The starting design is a 121-residue nanobody, modelled against the small ribosomal subunit protein bS6 of Corynebacterium aurimucosum. Every structure and binding outcome described here is a computational prediction, not a measurement.

Starting nanobody: EVQLVESGGGLVQAGGFLRLSCELRGSDSDDLDLAWFRQAPGKEREFVAGMVVNVKYGEFVKGRFTISRDNAKSTVYLQMSSLKPEDTAIYFCARLLSFRLFEEVSGYDYWGRGTQVTVSS

Target: MRHYEVMIILDPNQDERTVTPSLDKFLEAIRKDGGKVEKVDVWGKRRLAYPINKKEEGIYAVVELECESHSVLELDRRLNLNDSILRTKVLRTDSK

A model of the two together, with the target as the first chain:
């Protein structure tokens, strides 16, 4: 088990209140693999560091996980197949 | 082994400009979630600019510095303009460890050796 943060940038044309419910179906795979979803933190709409699909804003969410590496990689893969997700980034946050 | 290599520092007069480069070497990924910090003599490192969450700039550099990237060269740039003597510092490039701490030194665990920027009045 390792600690991960996953940043998820969603299409800005949706209601921020629906972000957590919409992510939950993806996050159940983490729990099913024996992992733990520690926090889902919706930061809201922010400007992108660089344009994605000609969009200059996105809704940012950061998810904190404790899981196996294969579980977070599969989560990342599934998120990136979803048209409402502009970008994901996975960081392993446990030290050295 | 991951290395961050800063370059482009030097001596410049007030009102001038410099372009700093940070090249990511030895990584299996092209992950350019990098930030710039600076440390003036006798002071602690402070956040300057980052490309991690969004393009963010520290309070004292807003409007004068621009951060950008070239993925083909695995490089992040800091374009510095309207330089002031108080911008004199060693500029460090760092690679993100935690999104939640992206403006804090403790949020980073790979650091370059730094490049000196000196702005004369």
């Amino acid at each position: 088990m390792r600690h991960y943060e996953v940043m998820i940038i969603l299409d800005p044309n949706q209601d921020e209140r629906t972000v957590t419910p919409s992510l939950d179906k993806f996050l159940e795979a983490i729990r099913k693999d024996g992992g733990k979803v520690e926090k889902v933190d919706v930061w809201g709409k922010r400007r992108l560091a660089y344009p994605i699909n000609k969009k200059e804003e996105g809704i940012y969410a950061v998810v904190e996980l404790e899981c196996e590496s294969h579980s977070v990689l599969e989560l990342d893969r599934r998120l990136n197949l979803n048209d409402s997700i502009l970008r994901t980034k996975v960081l392993r946050t446990d030290s050295k | 082994e991951v290395q961050l290599v800063e370059s482009g520092g030097g001596l410049v007069q007030a009102g001038g400009f410099l372009r700093l480069s940070c090249e990511l070497r030895g990584s299996d990924s092209d992950d350019l979630d990098l930030a710039w910090f600076r440390q003036a003599p006798g002071k602690e490192r402070e956040f300057v600019a980052g490309m991690v969450v969004n393009v963010k700039y520290g309070e004292f550099v807003k409007g004068r510095f621009t951060i950008s990237r070239d993925n083909a060269k695995s490089t992040v740039y800091l374009q510095m303009s309207s330089l002031k003597p108080e911008d004199t510092a060693i500029y460090f490039c760092a690679r993100l460890l935690s999104f939640r701490l992206f403006e804090e030194v403790s949020g980073y665990d790979y650091w370059g050796r730094g490049t000196q920027v000196t702005v004369s009045s």

Residues are numbered sequentially along each chain, not by an antibody scheme. The nanobody lies across the target's strands and neighbouring loops. From CDR1, Asp31 and Asp33 form salt bridges with target Lys89. From CDR2, Val53 rests on target Met7, Trp43 and Tyr60, while framework Arg69 leans on target Tyr50. CDR3 lays Leu96 through Arg100 along a stretch running from target Thr93 and Leu91 to Glu5 and Glu64.

Each variant is made from the parent, meaning the best design so far, and compared with it. All substitutions are in the binder.

## Variant 1: p.Phe99Tyr and p.Arg100Lys

In CDR3, Phe99 packs against target Glu5, Met7, Val62, Lys89 and Leu91, and its backbone hydrogen-bonds to Glu5. Arg100 forms salt bridges with target Asp41 and Glu64. Bearing p.Phe99Tyr and p.Arg100Lys, the binder is predicted to bind less strongly. It has no reliable pose, and although both changes look conservative, this variant cannot tell us which matters.

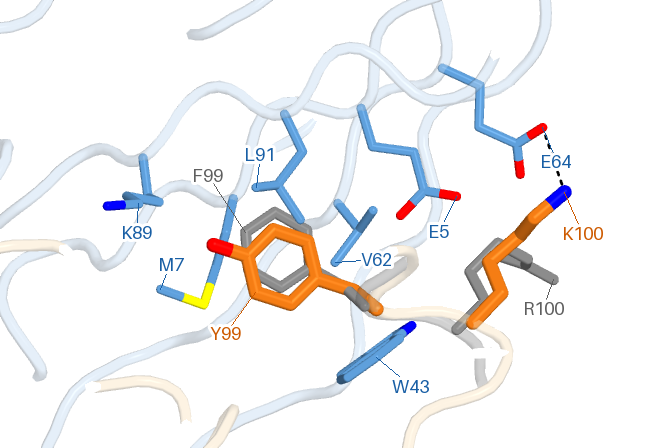
The p.Phe99Tyr and p.Arg100Lys substitutions near target Glu5, Met7, Glu64 and Leu91, with old side chains gray, new ones orange and target residues blue. Only one of the repeated predictions is pictured each time, with dashes for its possible hydrogen bonds; only those that persist from model to model count as bonds in the text.

## Variant 2: p.Asp31Glu

Asp31 in CDR1 pairs with target Lys89. If p.Asp31Glu were made, binding would probably be unchanged. Glu31 keeps the salt bridge and also packs against the lysine, so the site seems to accommodate the extra methylene without rewarding it. The parent stays.

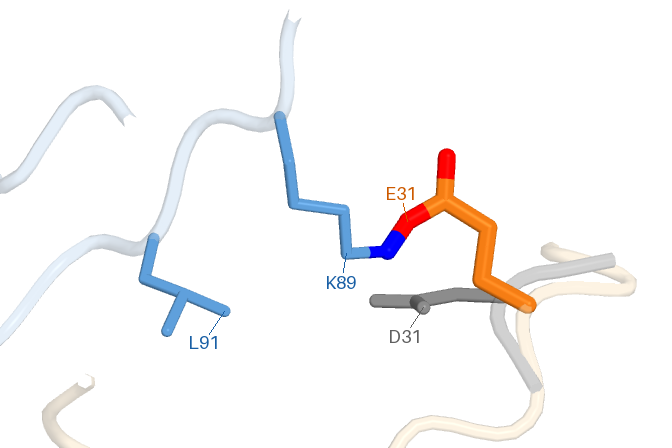
The p.Asp31Glu substitution beside target Lys89 and Leu91.

## Variant 3: p.Phe99Tyr

Here only Phe99 changes, on its patch around target Met7, Val62 and Leu91. The p.Phe99Tyr variant is predicted to be a worse binder than the parent, and its placement is uncertain. Tyrosine adds just a hydroxyl, which may be too bulky or too polar for this largely greasy spot. It could account for variant 1 without any effect from Lys100.

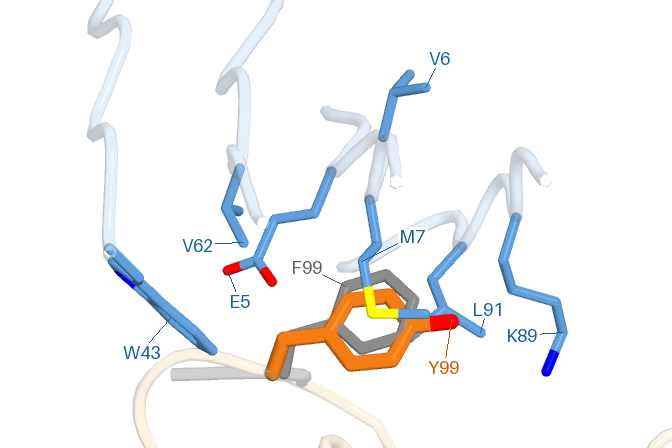
The p.Phe99Tyr substitution among target Glu5, Met7, Val62 and Leu91.

## Variant 4: p.Arg100Gly

Arg100 bridges to target Asp41 and Glu64, while sitting near the like-charged Lys39. The p.Arg100Gly variant is computed to be weaker than its parent, with no dependable pose. Glycine removes the entire side chain and loosens the backbone next to Phe99, so we should not assume that the lost charge is the cause.

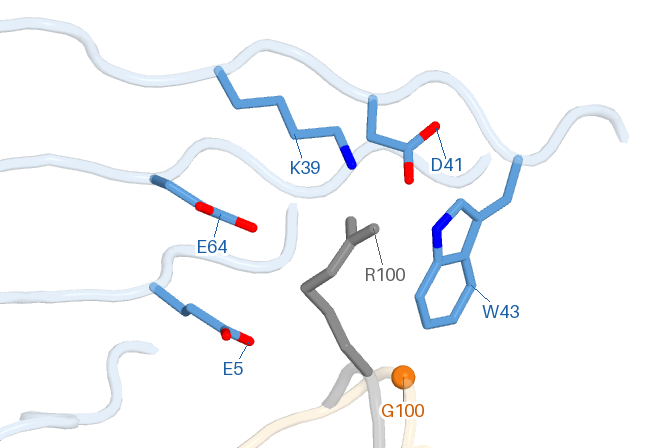
The p.Arg100Gly substitution near target Lys39, Asp41 and Glu64.

## Variant 5: p.Asp31Ile

This substitution replaces the charged partner of target Lys89 with a branched hydrocarbon. Bearing p.Asp31Ile, the binder is expected to bind with about the same strength. Ile31 makes no lasting contact, but binder Asp30 now packs against Lys89. The salt bridge from position 31 appears dispensable, perhaps because other acidic residues lie close by. The parent is retained.

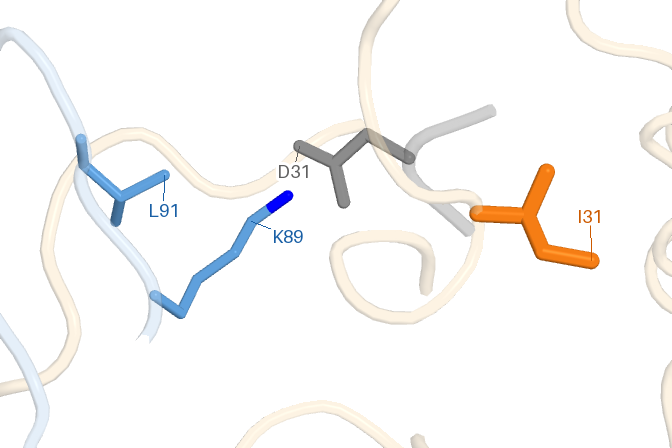
The p.Asp31Ile substitution near target Lys89 and Leu91.

## Variant 6: p.Phe99Leu

Leucine takes the place of the ring lying on target Met7, Val62 and Leu91. If p.Phe99Leu were made, binding would probably be compromised. No convincing pose emerges. Leucine is hydrophobic but smaller and not flat, so together with the tyrosine result this suggests that the patch selects for shape as well as greasiness.

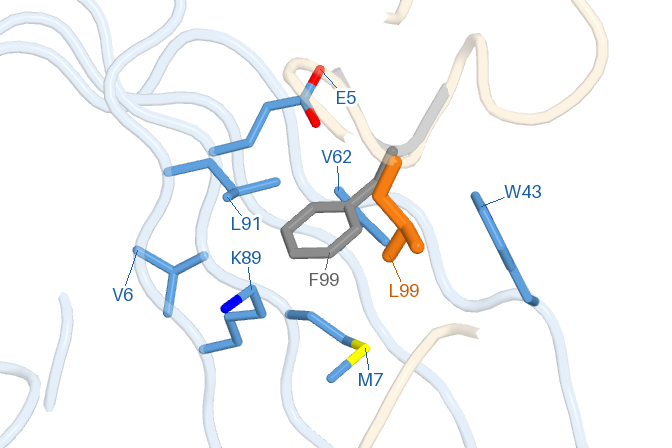
The p.Phe99Leu substitution among target Met7, Trp43, Val62 and Leu91.

## Variant 7: p.Val52Ser

Val52 in CDR2 has no consistent contact with the target. The p.Val52Ser variant is predicted to be a better binder than the parent, and it becomes the new parent. Ser52 only grazes target Ala49, but neighbouring Val53 gains packing against target Ile9. The benefit may be indirect, with a smaller side chain letting the loop settle differently.

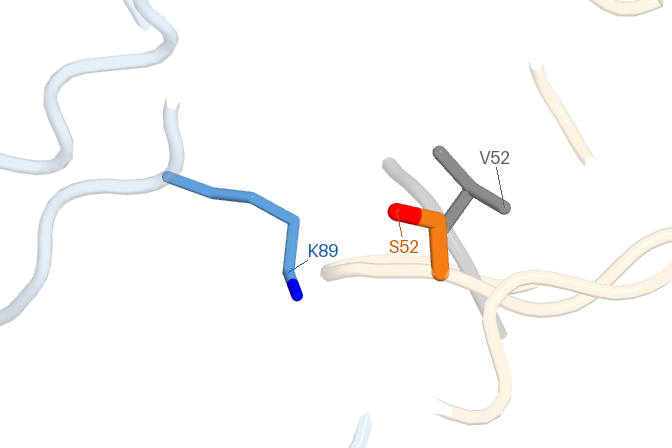
The p.Val52Ser substitution, with target Lys89 drawn.

## Variant 8: p.Asn54Glu

Asn54, also in CDR2, rests against target Tyr60. Built from the Ser52 parent, the p.Asn54Glu variant is the stronger binder in the prediction. Glu54 forms a salt bridge with target Arg46, which plausibly outweighs a new like-charge encounter between that arginine and binder Lys56. The parent now carries Ser52 and Glu54.

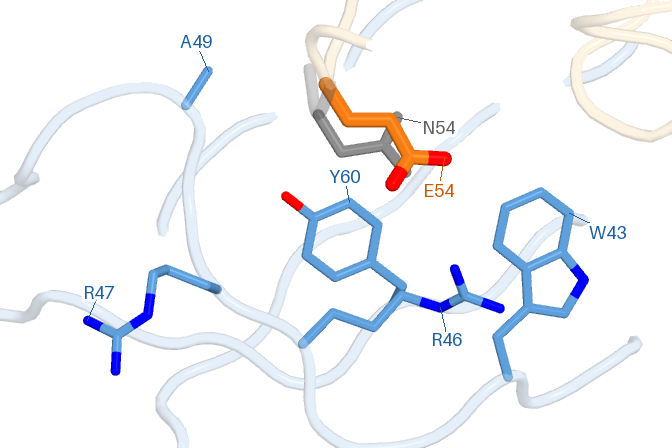
The p.Asn54Glu substitution near target Arg46 and Tyr60.

## Variant 9: p.Tyr108Leu and p.Tyr110Ile

Late in CDR3, Tyr108 makes no regular target contact, while Tyr110 hydrogen-bonds to the backbone of target Ser95. Bearing p.Tyr108Leu and p.Tyr110Ile, the binder is predicted to bind far less strongly, and it cannot be placed with confidence. Isoleucine has no hydroxyl for that bond, and either ring might also support the loop's shape. The two effects cannot be separated.

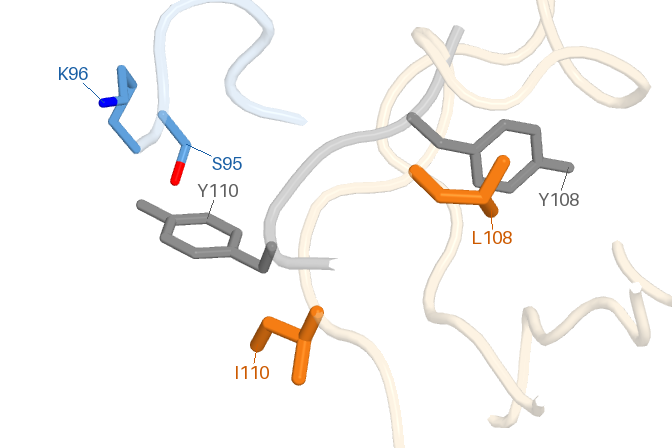
The p.Tyr108Leu and p.Tyr110Ile substitutions near target Ser95 and Lys96.

## Variant 10: p.Phe99Asn and p.Arg100His

In the current parent, Phe99 packs on target Glu5, Met7, Trp43, Lys89 and Leu91, and Arg100 bridges to Glu5 and Glu64. If p.Phe99Asn and p.Arg100His were made, binding would probably be severely compromised. The pose is unresolved. A small polar amide is an unlikely stand-in for the phenyl ring, though histidine may share responsibility.

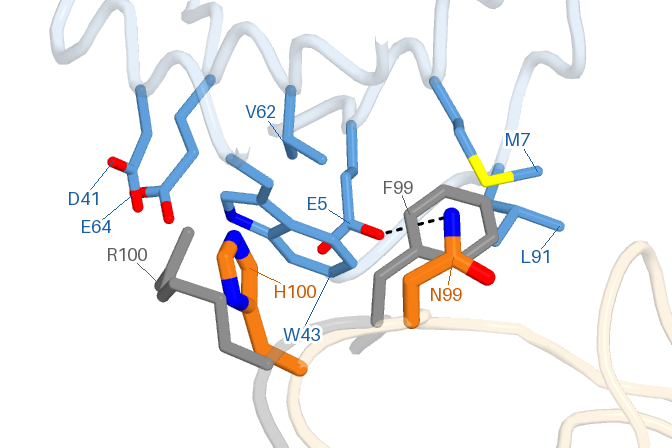
The p.Phe99Asn and p.Arg100His substitutions near target Glu5, Met7, Glu64 and Leu91.

## Variant 11: p.Asp31Tyr

Asp31 still forms its salt bridge with target Lys89. The p.Asp31Tyr variant is computed to be a worse binder than the parent. Tyr31 merely brushes the lysine. Since isoleucine gave up the charge at no evident cost, the likelier problem is a large ring that finds no seat in this particular pose.

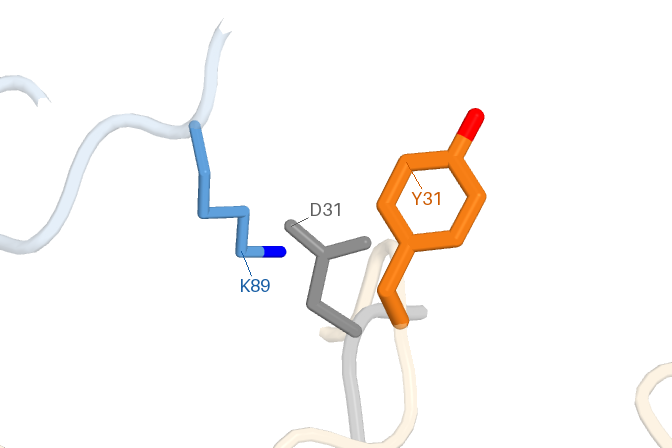
The p.Asp31Tyr substitution beside target Lys89.

## Variant 12: p.Phe99Leu and p.Tyr110Phe

Phe99 covers the patch around target Met7 and Leu91, and Tyr110 bonds to the backbone of target Ser95. The variant with p.Phe99Leu and p.Tyr110Phe is predicted to be much weaker than its parent, with no trustworthy pose. Leu99 was already unfavourable alone. Losing the hydroxyl at 110 may add to the damage, but that change is not tested separately.

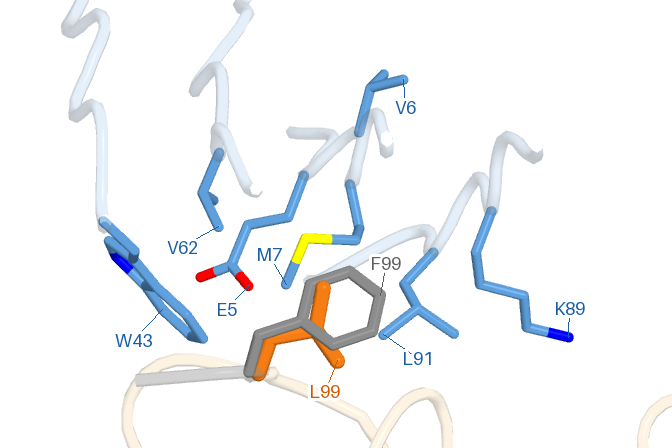
The p.Phe99Leu substitution near target Met7, Trp43 and Leu91.

## Variant 13: p.Val53Asp

Val53 in CDR2 packs against target Met7, Ile9, Tyr60 and Lys89, and its backbone hydrogen-bonds to Tyr60. Bearing p.Val53Asp, the binder is expected to bind far less strongly. Yet Asp53 gains salt bridges to target Arg87 and Lys89, a hydrogen bond to Tyr50 and a backbone-to-backbone bond with Ala49, while losing packing on Met7 and Tyr60. These contacts do not readily explain the drop. Possibly, in this setting, they fail to repay the cost of stripping water from a carboxylate.

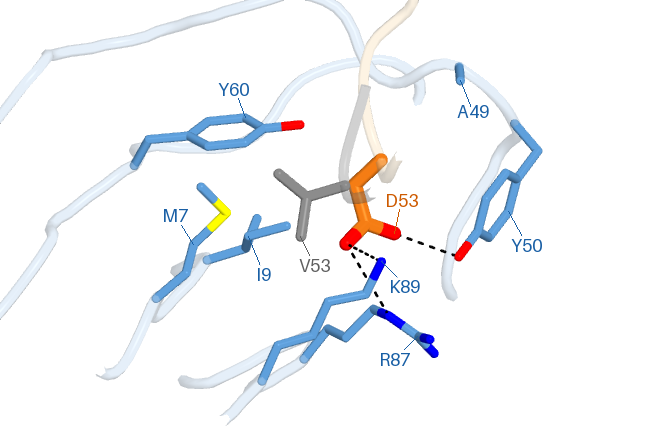
The p.Val53Asp substitution among target Ile9, Ala49, Tyr50, Arg87 and Lys89.

## Variant 14: p.Glu54Lys

This substitution reverses the charge of Glu54, the partner of target Arg46. If p.Glu54Lys were made, binding would probably be badly impaired. The variant has no reliable pose. Repulsion is the natural inference, since the lysine would bring another positive charge to a region already holding target Arg46 and binder Lys56.

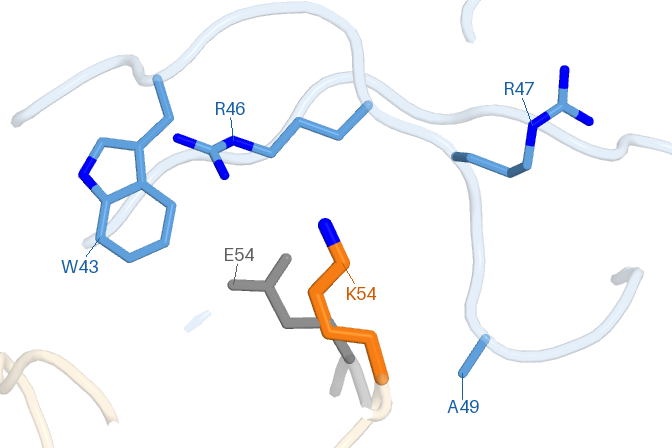
The p.Glu54Lys variant laid onto the parent's pose, near target Trp43, Arg46 and Arg47.

## Variant 15: p.Leu97Thr

Leu97 in CDR3 packs against Thr93 in a target loop. The p.Leu97Thr variant is predicted to be about as good a binder as the parent, which stays in place. Thr97 lightly touches target Leu91, Arg92, Thr93 and Ser95. The leucine's packing apparently contributes little that a smaller, polar residue cannot match.

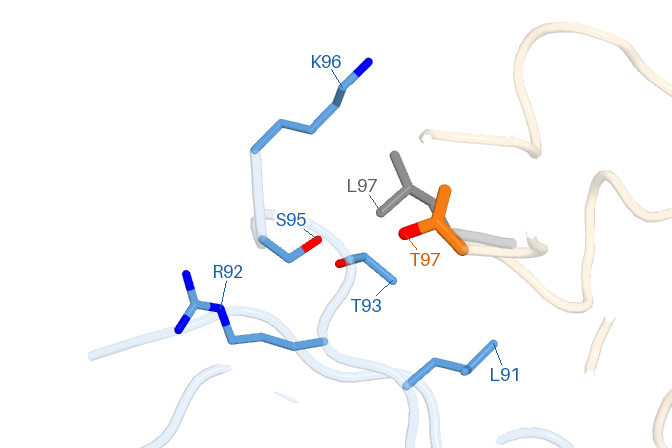
The p.Leu97Thr substitution near target Leu91, Arg92, Thr93 and Ser95.

## Variant 16: p.Arg100Thr

Arg100 forms salt bridges with target Glu5 and Glu64. The p.Arg100Thr variant is computed to be neither clearly stronger nor weaker than its parent, and it is not carried forward. Thr100 just skims target Glu5, Trp43, Val62 and Glu64, so the salt bridges seem optional. Glycine may have fared worse because of its flexibility or lack of a side chain, although it was tried in an earlier parent.

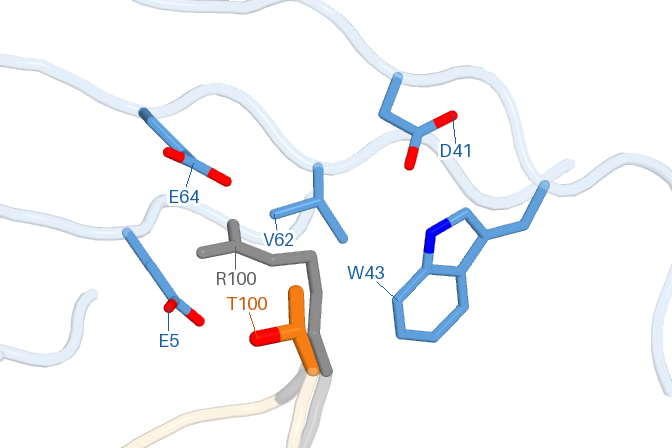
The p.Arg100Thr substitution near target Glu5, Trp43, Val62 and Glu64.

## Variant 17: p.Ser106Glu

Ser106 in CDR3 makes no sustained contact with the target. Bearing p.Ser106Glu, the binder is predicted to bind with essentially unchanged strength. Glu106 also stays clear of the target, so its charge presumably has nothing there to attract or repel. The parent is kept.

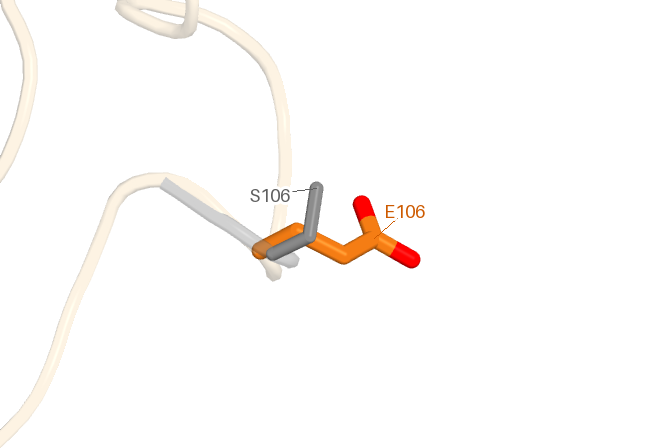
The p.Ser106Glu substitution, with no target residue close enough to draw.

## Variant 18: p.Asp31Tyr and p.Val53Asp

Both positions meet target Lys89, Asp31 through a salt bridge and Val53 through packing that extends to Met7, Ile9 and Tyr60. If p.Asp31Tyr and p.Val53Asp were made together, binding would probably be greatly improved. The pair joins Ser52 and Glu54 in the new parent.

Tyr31 now packs on target Lys89, Val90 and Leu91 and hydrogen-bonds to the Val90 backbone. Asp53 bridges to target Arg87 and Lys89 and bonds to the Ala49 backbone, as it did alone, but now also keeps the packing on Tyr60. Elsewhere, the backbone of binder Arg100 gains a bond to target Glu5, and binder Asp33 loses its packing on Lys89.

Each substitution alone was unfavourable in this same parent, so the gain belongs to the combination. One reading is that Asp53 takes over from Asp31 as a partner for Lys89, avoiding a crowd of acids and allowing a pose in which the tyrosine can lie against the strand.

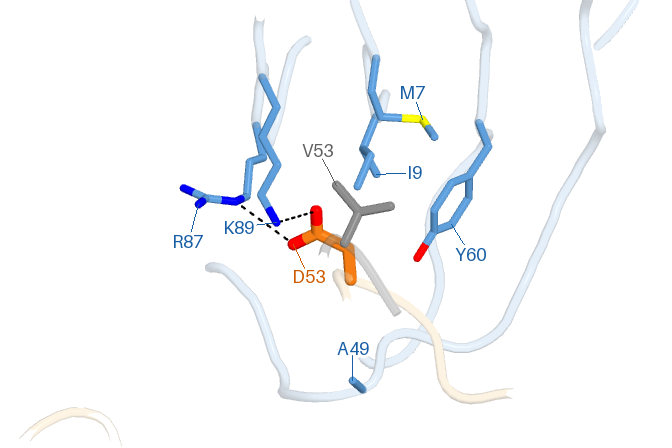
The p.Val53Asp substitution among target Ala49, Tyr60, Arg87 and Lys89.

## Variant 19: p.Glu54Trp

Glu54 holds a salt bridge to target Arg46. The p.Glu54Trp variant is predicted to be a better binder than the parent, and the substitution is kept. Trp54 gives up the bridge and packs against target Met7, Trp43 and Tyr60. Binder Asp53 gains packing on Met7 while losing it on Lys89, Phe99 regains contact with target Val62, and the like-charge encounter between binder Lys56 and target Arg46 disappears. Covering this hydrophobic, aromatic surface seems to be worth more than the ion pair.

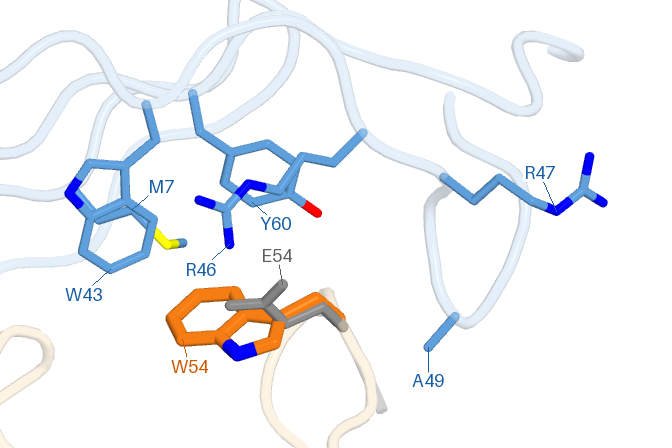
The p.Glu54Trp substitution near target Met7, Trp43, Arg46 and Tyr60.

## The final design and its target

Variant 19 is the best design overall. It carries p.Asp31Tyr, p.Val52Ser, p.Val53Asp and p.Asn54Trp, has a confidently modelled interface, and is predicted to bind far better than the starting nanobody.

Final design: EVQLVESGGGLVQAGGFLRLSCELRGSDSDYLDLAWFRQAPGKEREFVAGMSDWVKYGEFVKGRFTISRDNAKSTVYLQMSSLKPEDTAIYFCARLLSFRLFEEVSGYDYWGRGTQVTVSS

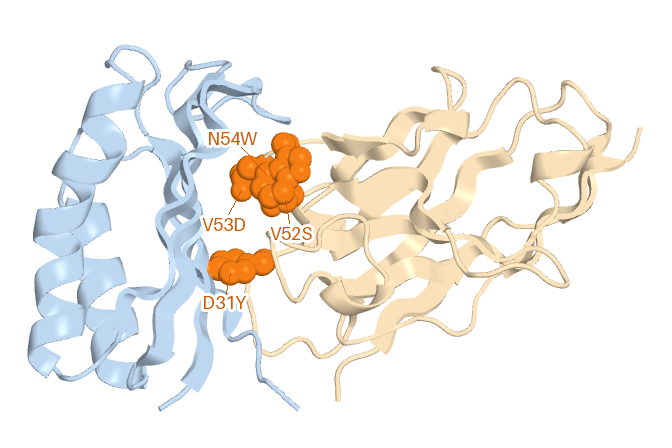
The whole final complex, with the target pale blue, the binder pale orange and the side chains that differ from the start as orange spheres.

The predictions favour a binder that covers the hydrophobic face of the target's strands with aromatic rings. Phe99 sits on target Met7, Val62 and Leu91, and every variant that replaces it fares worse. Trp54 extends the cover across target Trp43 and Tyr60. Glutamate at 54 is a lesser option that pairs with target Arg46, and a small serine at 52 appears to help this loop settle.

At the target's basic Arg87 and Lys89, the predictions favour aspartate at 53 together with tyrosine at 31, which lies along target Lys89 to Leu91. Binder Asp33 supplies a further salt bridge to Lys89. Near the target's acidic Glu5 and Glu64, Ser98 and the CDR3 backbone provide hydrogen bonds, but a positive charge at 100 appears optional. Positions 97, 100 and 106 each tolerate the one polar replacement that was tried alone in the Glu54 parent.

The changes to avoid, on these predictions, are replacing Phe99 even with a close relative, putting glycine at 100 or lysine at 54, and introducing either Tyr31 or Asp53 without the other. Tyr108 and Tyr110 are also best left alone, though their individual roles remain untested.